A minibinder against a bacterial TlpA family protein disulfide reductase

Our starting design was a 63-residue minibinder that laid its strands and loops across the helices and loops of a bacterial TlpA family protein disulfide reductase. Every structure and binding change here was predicted by computer, not observed experimentally.

The target: MTKNSIIPINYIFQLSNKIIKFSFIYLLFVTFNIAQAININNIVRSTNDIWREEKKIKVPNFSLTDLDDNIYTNISTQGKYLVINFWATWCPPCLKEIPTFVKFYEKNKDRILILGLNYEQDDKIAIMEFTDTFMVNYPIILFDDKNRTQFKEFGEIVGMPTTYIYGPNGNLVDYQIGEMNIKDLEKAILK

The starting binder: MKVLKKKNGVILFVSKDKEELIKEAKKYMPDLKIVNEAKYDSSYDILRVWDNGEIYVGYLKIK

Predicted starting complex, target first:
Amino acid sequence: MTKNSIIPINYIFQLSNKIIKFSFIYLLFVTFNIAQAININNIVRSTNDIWREEKKIKVPNFSLTDLDDNIYTNISTQGKYLVINFWATWCPPCLKEIPTFVKFYEKNKDRILILGLNYEQDDKIAIMEFTDTFMVNYPIILFDDKNRTQFKEFGEIVGMPTTYIYGPNGNLVDYQIGEMNIKDLEKAILK
Amino acid sequence: MKVLKKKNGVILFVSKDKEELIKEAKKYMPDLKIVNEAKYDSSYDILRVWDNGEIYVGYLKIK
């Protein structure tokens, strides 16, 4: 009778089953943790989306009259991006951004309305000479008896220039104190 | 060349020619300092000049 020191076939089979069981259990653990992380992340995103919608700042009720006596309201301006730009003729960065707004308005007039709120007390004729010299092509709103009380509807202005951008549905999509460049406008309006 | 005078002592110079702009500004202040920036600043006797696309703009505040 020869003694064989061969590892029993049933021991090899039992060891391979244990490895398969551990691998399967590990896979179930990993997939369960991934599934829980995905589910939690989706719940957090959904909750954040709901709260973002509720926290959205809306365009105020306003009525503004331009240099040509055209009237703009929060209702009449719906369906376009609305750019509210507070500026003054004595404000160098306000002047520097004018060509950017002029070019952007000309190129995107079907999608946007720019209202330039001139936040200074000066004669209408003096402001018109300025806007002609700087080739402004969008509506200008004077700080006059028709408009003065409406400027505060957008909040306190603590610096110049100040720009608010509202989407076509009236939600605030951007707010900037200081000069805007073309990239700032494109990011806010053209995605 | 245009010169726009504001009530608050601000003078704006607008020209397609930067050197013409500077020459005109020196008529108001011969010893002015020139900087190439469009910053809001309450400083007097500094001519701020910048390229505004099709034109140059000069900003000078005098007392």

The binder's Leu4, Leu12, Val14 and Val57 covered the target helix bearing Phe130, Thr133 and Phe134. Its Tyr40, Trp50 and Tyr59 gathered around target Pro92, while Lys6 reached target Asp122. Throughout, residues numbered above 63 belong to the target.

We begin with K6R. Lys6 lay against target Thr89, hydrogen bonded to it, and formed a salt bridge with Asp122. The predicted verdict was improved binding, and the replacement was kept. Arg6 made the same contacts, and neighbouring Lys7 gained a hydrogen bond to the backbone of target Gln121. Arginine's broader charged group may fit this acidic spot better.

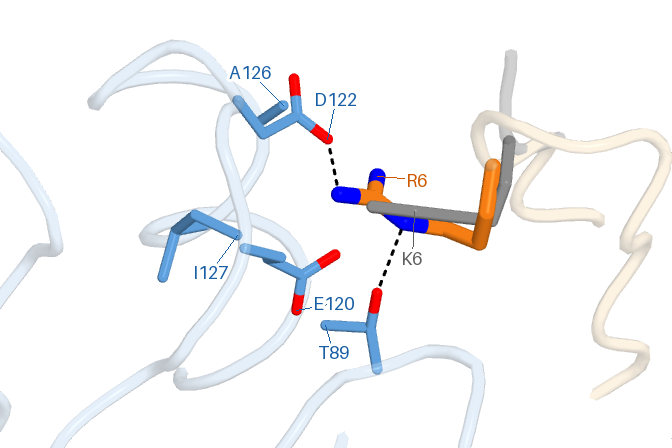
K6R, with the old side chain gray, the new one orange, and target Thr89, Glu120 and Asp122 blue. Only one of the repeated predictions is pictured each time, with dashes for its possible hydrogen bonds; the text follows the consensus of the predictions, so the two can differ.

Round two, R6Q, replaced that arginine, the partner of Thr89 and Asp122. Its computed effect on target engagement was a large reduction, so Arg6 stayed. Gln6 held Thr89 but lost the salt bridge, while Lys7 left Gln121 to pair with Asp122. Apparently a charge next door could not stand in for one at position 6.

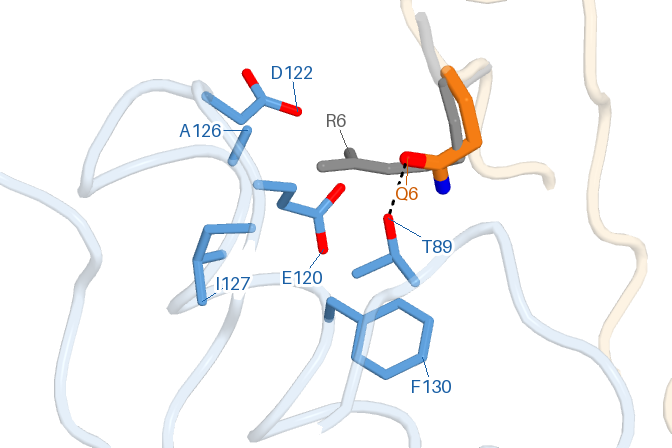
R6Q beside target Thr89, Glu120 and Asp122.

Round three combined I55F and Y59W. Ile55 touched target Phe134; Tyr59 rested on Trp90 and Pro92 and hydrogen bonded to the Trp90 backbone. Incorporating both was predicted to boost affinity, and both were carried forward. Those contacts persisted, and binder Lys2 now reached Thr133. Larger aromatic groups may have covered these nonpolar patches better, though neither replacement was tested alone.

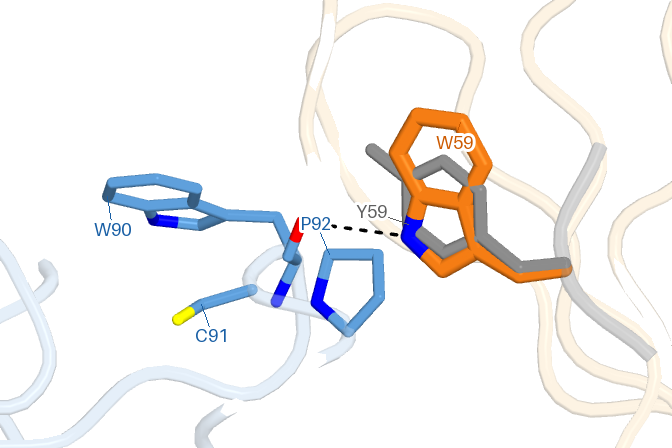
Y59W beside target Trp90, Cys91 and Pro92.

Round four brought L4F, Y40K and V57A. Leu4 lay on target Glu129, Phe130 and Thr133, Tyr40 on Trp90 and Pro92, and Val57 on Phe134. The trio seemed to diminish modelled affinity sharply and was dropped. Phe4 kept leucine's partners, but Lys40 only grazed Pro93 and Ala57 had no lasting contact. Lost hydrophobic packing was a plausible cause.

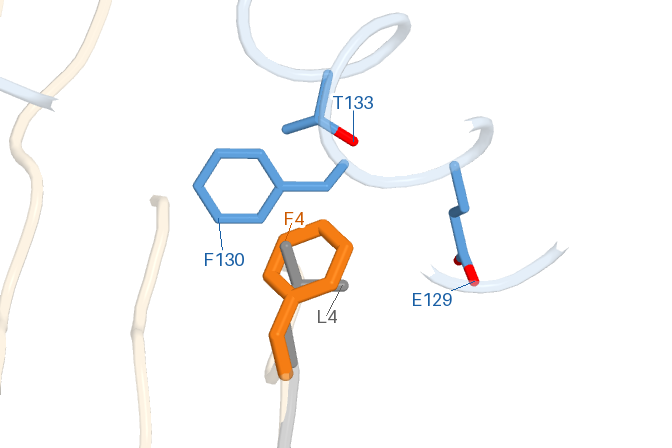
L4F beside target Glu129, Phe130 and Thr133.

Round five was K7Q, at the lysine hydrogen bonded to the backbone of target Gln121. According to the model, it likely had little effect on binding, and Lys7 stayed. Gln7 made the same bond, which suggests this contact needed no charge.

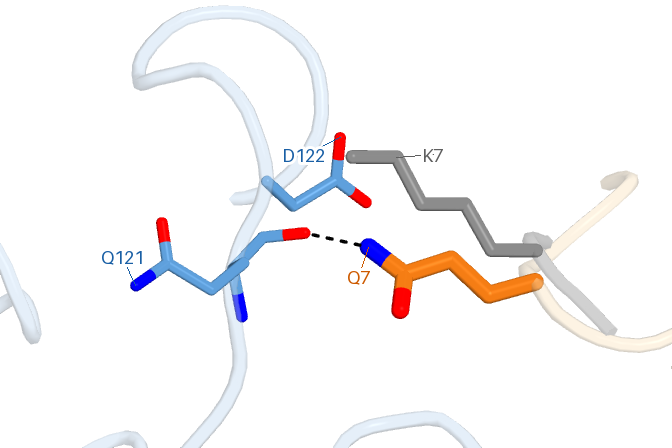
K7Q beside target Gln121 and Asp122.

Round six tried Y40N, N52R and E54Y in the binder's loops. Tyr40 touched target Trp90 and Pro92, Asn52 touched Pro99, and Glu54 touched Met135. With these installed, the design was predicted to be a far inferior binder and was set aside. The model could not place it reliably on the target, leaving no contacts to explain why.

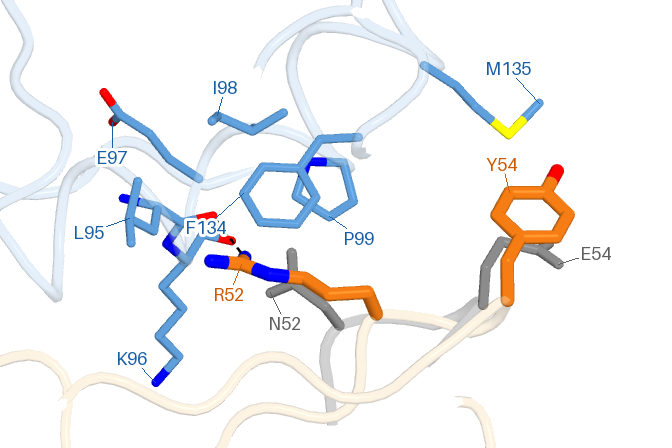
N52R and E54Y with target Leu95, Pro99, Phe134 and Met135.

Round seven made K7H, A38Q and W59F. Lys7 bonded to the target backbone at Gln121 and Trp59 at Trp90, while Ala38 sat against Pro92 and Lys96. The computed verdict was worse binding, and none was kept. His7 bonded to Asp122 instead, Gln38 came away, and Tyr40 lost its packing. Phe59 still packed but, lacking a side-chain donor, lost the hydrogen bond. A looser fit around Trp90 and Pro92 may have been responsible.

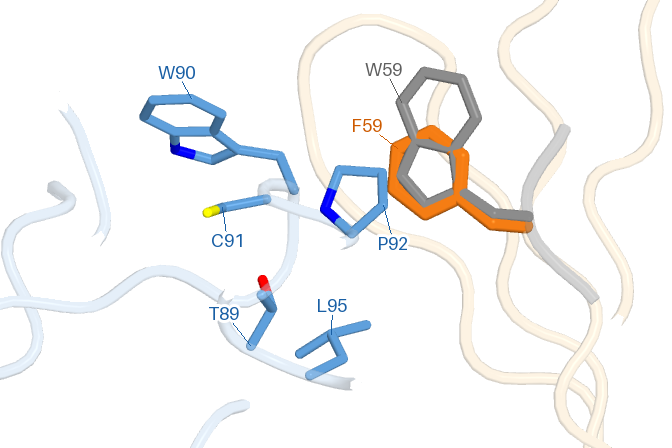
W59F beside target Trp90, Cys91 and Pro92.

Round eight joined K2L, L4M and Y40N. Lys2 and Leu4 leaned on the target helix around Thr133, and Tyr40 on Trp90 and Pro92. Predicted engagement fell far below that of the best design so far, which stood. The binder shifted, and none of the new residues held a steady contact, perhaps because separate anchors were disturbed together.

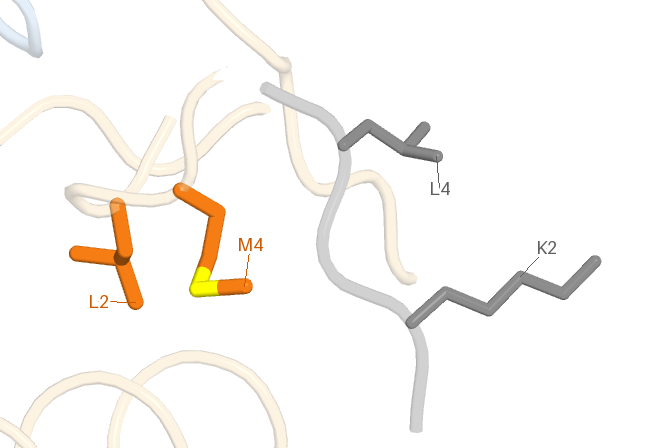
L4M and K2L, with the old binder laid onto the new pose and no target residue near enough to draw.

Round nine paired R6A with E54Q. Arg6 held target Thr89 and Asp122, and Glu54 rested on Met135. Incorporating them was expected to reduce affinity greatly, so they were discarded. Ala6 touched only Phe130, Gln54 merely brushed Met135, and Trp59's hydrogen bond moved to the Thr89 backbone. Given round two, the missing salt bridge probably contributed.

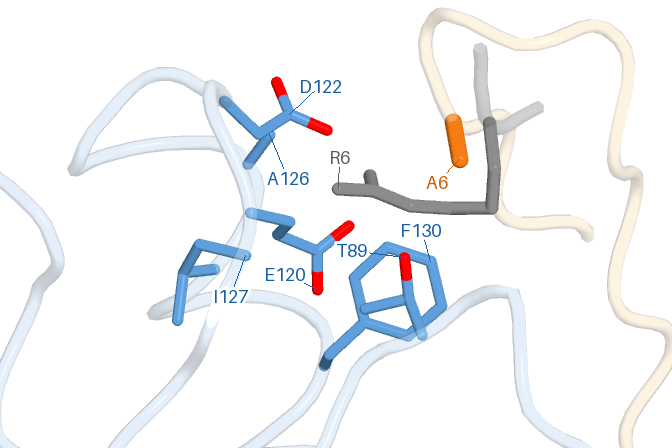
R6A with target Thr89, Asp122 and Phe130.

Round ten introduced L4Y, K7Q and L32P. Leu4 contacted target Glu129, Phe130 and Thr133, Lys7 bonded to Gln121, and Leu32, in a loop, had no regular target partner. The set seemed to enhance predicted affinity and became the best design so far. Tyr4 packed against Phe130 and Thr133 and added a hydrogen bond to Thr133; Gln7 kept its bond, and Pro32 stayed off the interface. The new bond is a tempting explanation, since K7Q alone changed little, but proline might also have stiffened its loop.

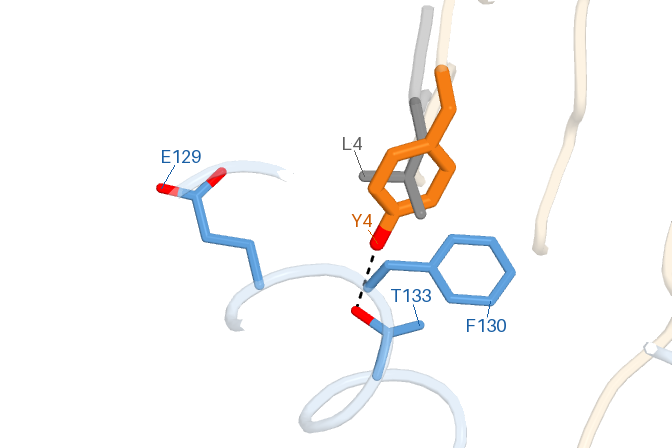
L4Y beside target Glu129, Phe130 and Thr133.

Round eleven tested V14I and Y40F. Val14 sat on target Thr133 and Phe134, and Tyr40 on Trp90 and Pro92. By the model's account, the pair likely diminished binding, and it was not kept. Ile14 retained its partners and Phe40 added Cys91, Pro93 and Met160, but Tyr4 stopped packing against Thr133 and Asn52 lost a hydrogen bond to the Leu95 backbone. Those losses may have outweighed the wider contact.

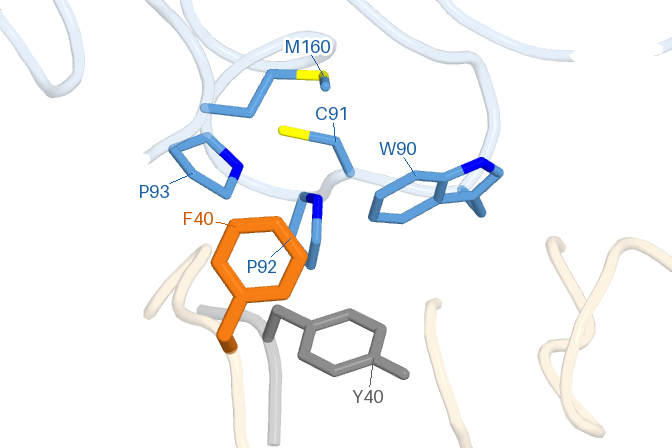
Y40F with target Trp90, Pro92, Pro93 and Met160.

Round twelve made V14Y and W59M. Val14 touched target Thr133 and Phe134; Trp59 covered Pro92 and bonded to the Trp90 backbone. With both installed, the design was modelled as a much poorer binder and was dropped. Tyr14 lost Phe134, Met59 packed without the hydrogen bond, and Tyr4 and Tyr40 each gave up some packing. Both the missing bond and crowding at position 14 could have mattered.

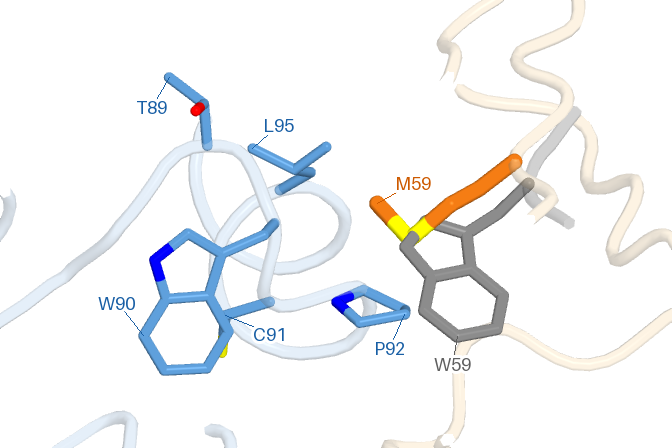
W59M beside target Trp90, Cys91 and Pro92.

Round thirteen combined A38S, Y40L and W59Y. All three old residues touched target Pro92, with Ala38 also reaching Lys96 and the others Trp90. The predicted verdict was much worse binding, so the design stayed unchanged. Ser38 kept its contacts, Leu40 traded Pro92 for Pro93, and Tyr59 made no backbone hydrogen bond. Tyrosine had made that bond in the starting design, so it probably depended on the surrounding residues.

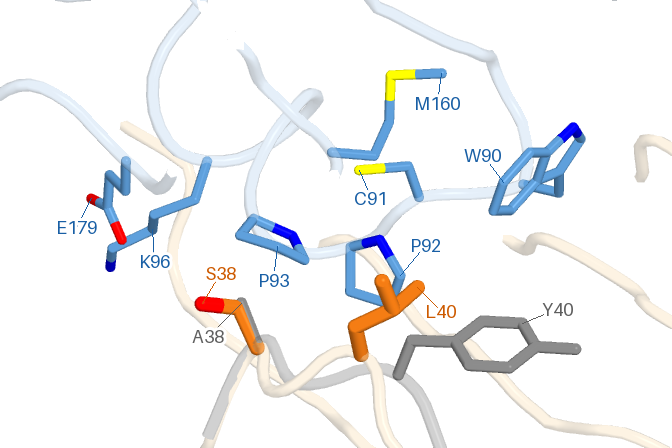
Y40L and A38S with target Trp90, Pro92, Pro93 and Lys96.

Round fourteen brought K2S, V10F and N52L. Lys2 hydrogen bonded to target Thr133, Val10 touched Trp90, and Asn52 bonded to the Leu95 backbone while resting on Pro99. Computed engagement dropped steeply, and the set was discarded. Ser2 lost contact, Phe10 stayed on Trp90, and Leu52 lay against Lys96, Pro99 and Phe134. The added nonpolar contact apparently did not repay the lost hydrogen bonds.

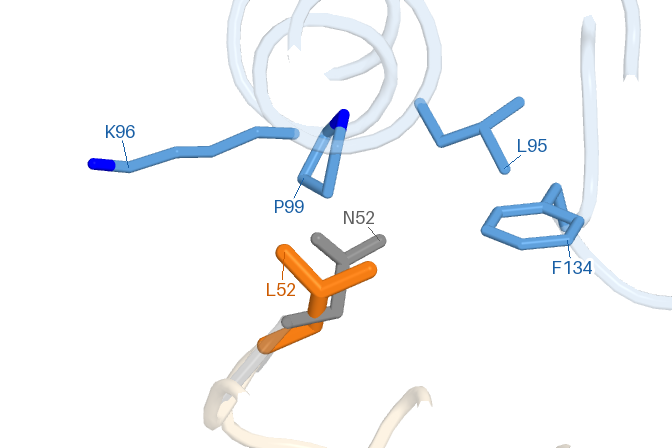
N52L with target Leu95, Lys96, Pro99 and Phe134.

Round fifteen was Y40Q alone, replacing the ring that lay on target Trp90 and Pro92. The model said it likely diminished binding, and Tyr40 stayed. Gln40 touched the same residues, so the contacts did not explain the decline; perhaps a flexible amide covered those rings less well than tyrosine.

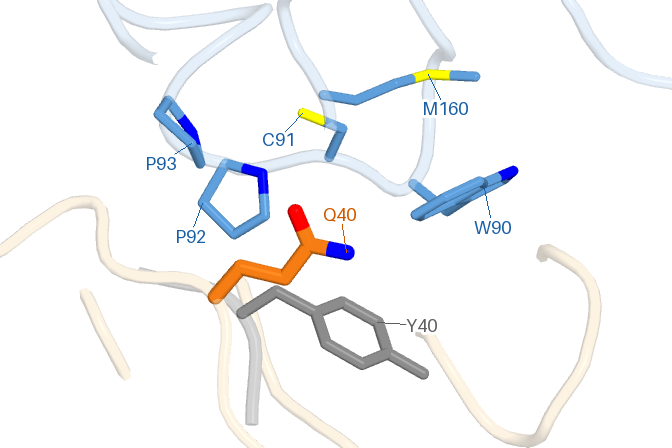
Y40Q beside target Trp90, Pro92 and Pro93.

The best design overall came from round ten. It carried L4Y, K6R, K7Q, L32P, I55F and Y59W, had a confidently modelled interface, and was predicted to bind far better than the start.

Its sequence: MKVYKRQNGVILFVSKDKEELIKEAKKYMPDPKIVNEAKYDSSYDILRVWDNGEFYVGWLKIK

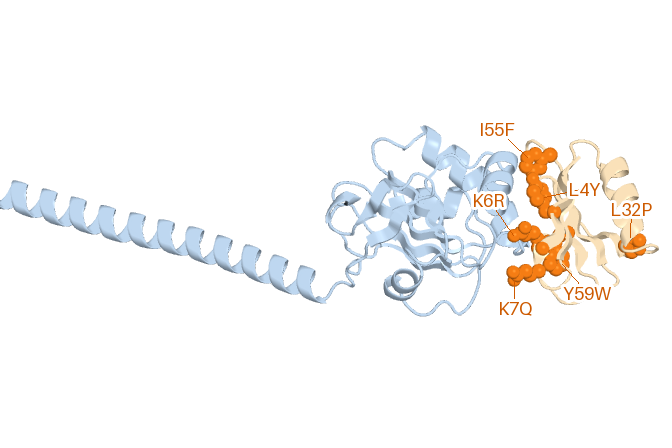
The whole final complex, with the target pale blue, the binder pale orange, and side chains that differ from the start as orange spheres.

So what did this target want from a binder? The predictions favored arginine at position 6, which finished hydrogen bonded to target Thr89 and paired with Glu120 and Asp122. Around target Trp90 and Pro92, they favored Tyr40 and Trp59, combining ring packing with a backbone hydrogen bond. Along the target helix from Phe130 to Phe134, they favored designs with aromatic Tyr4 and Phe55 and compact Val14 and Val57, with Asn52 bonding to the Leu95 backbone nearby. Position 7 accepted lysine or glutamine.

The predictions argued against removing the charge at position 6 or replacing Tyr40. More tentatively, since those replacements came in groups, they disfavored enlarging positions 14 and 38, shrinking position 57, and giving up the hydrogen bonds at 52 and 59 for nonpolar contact alone.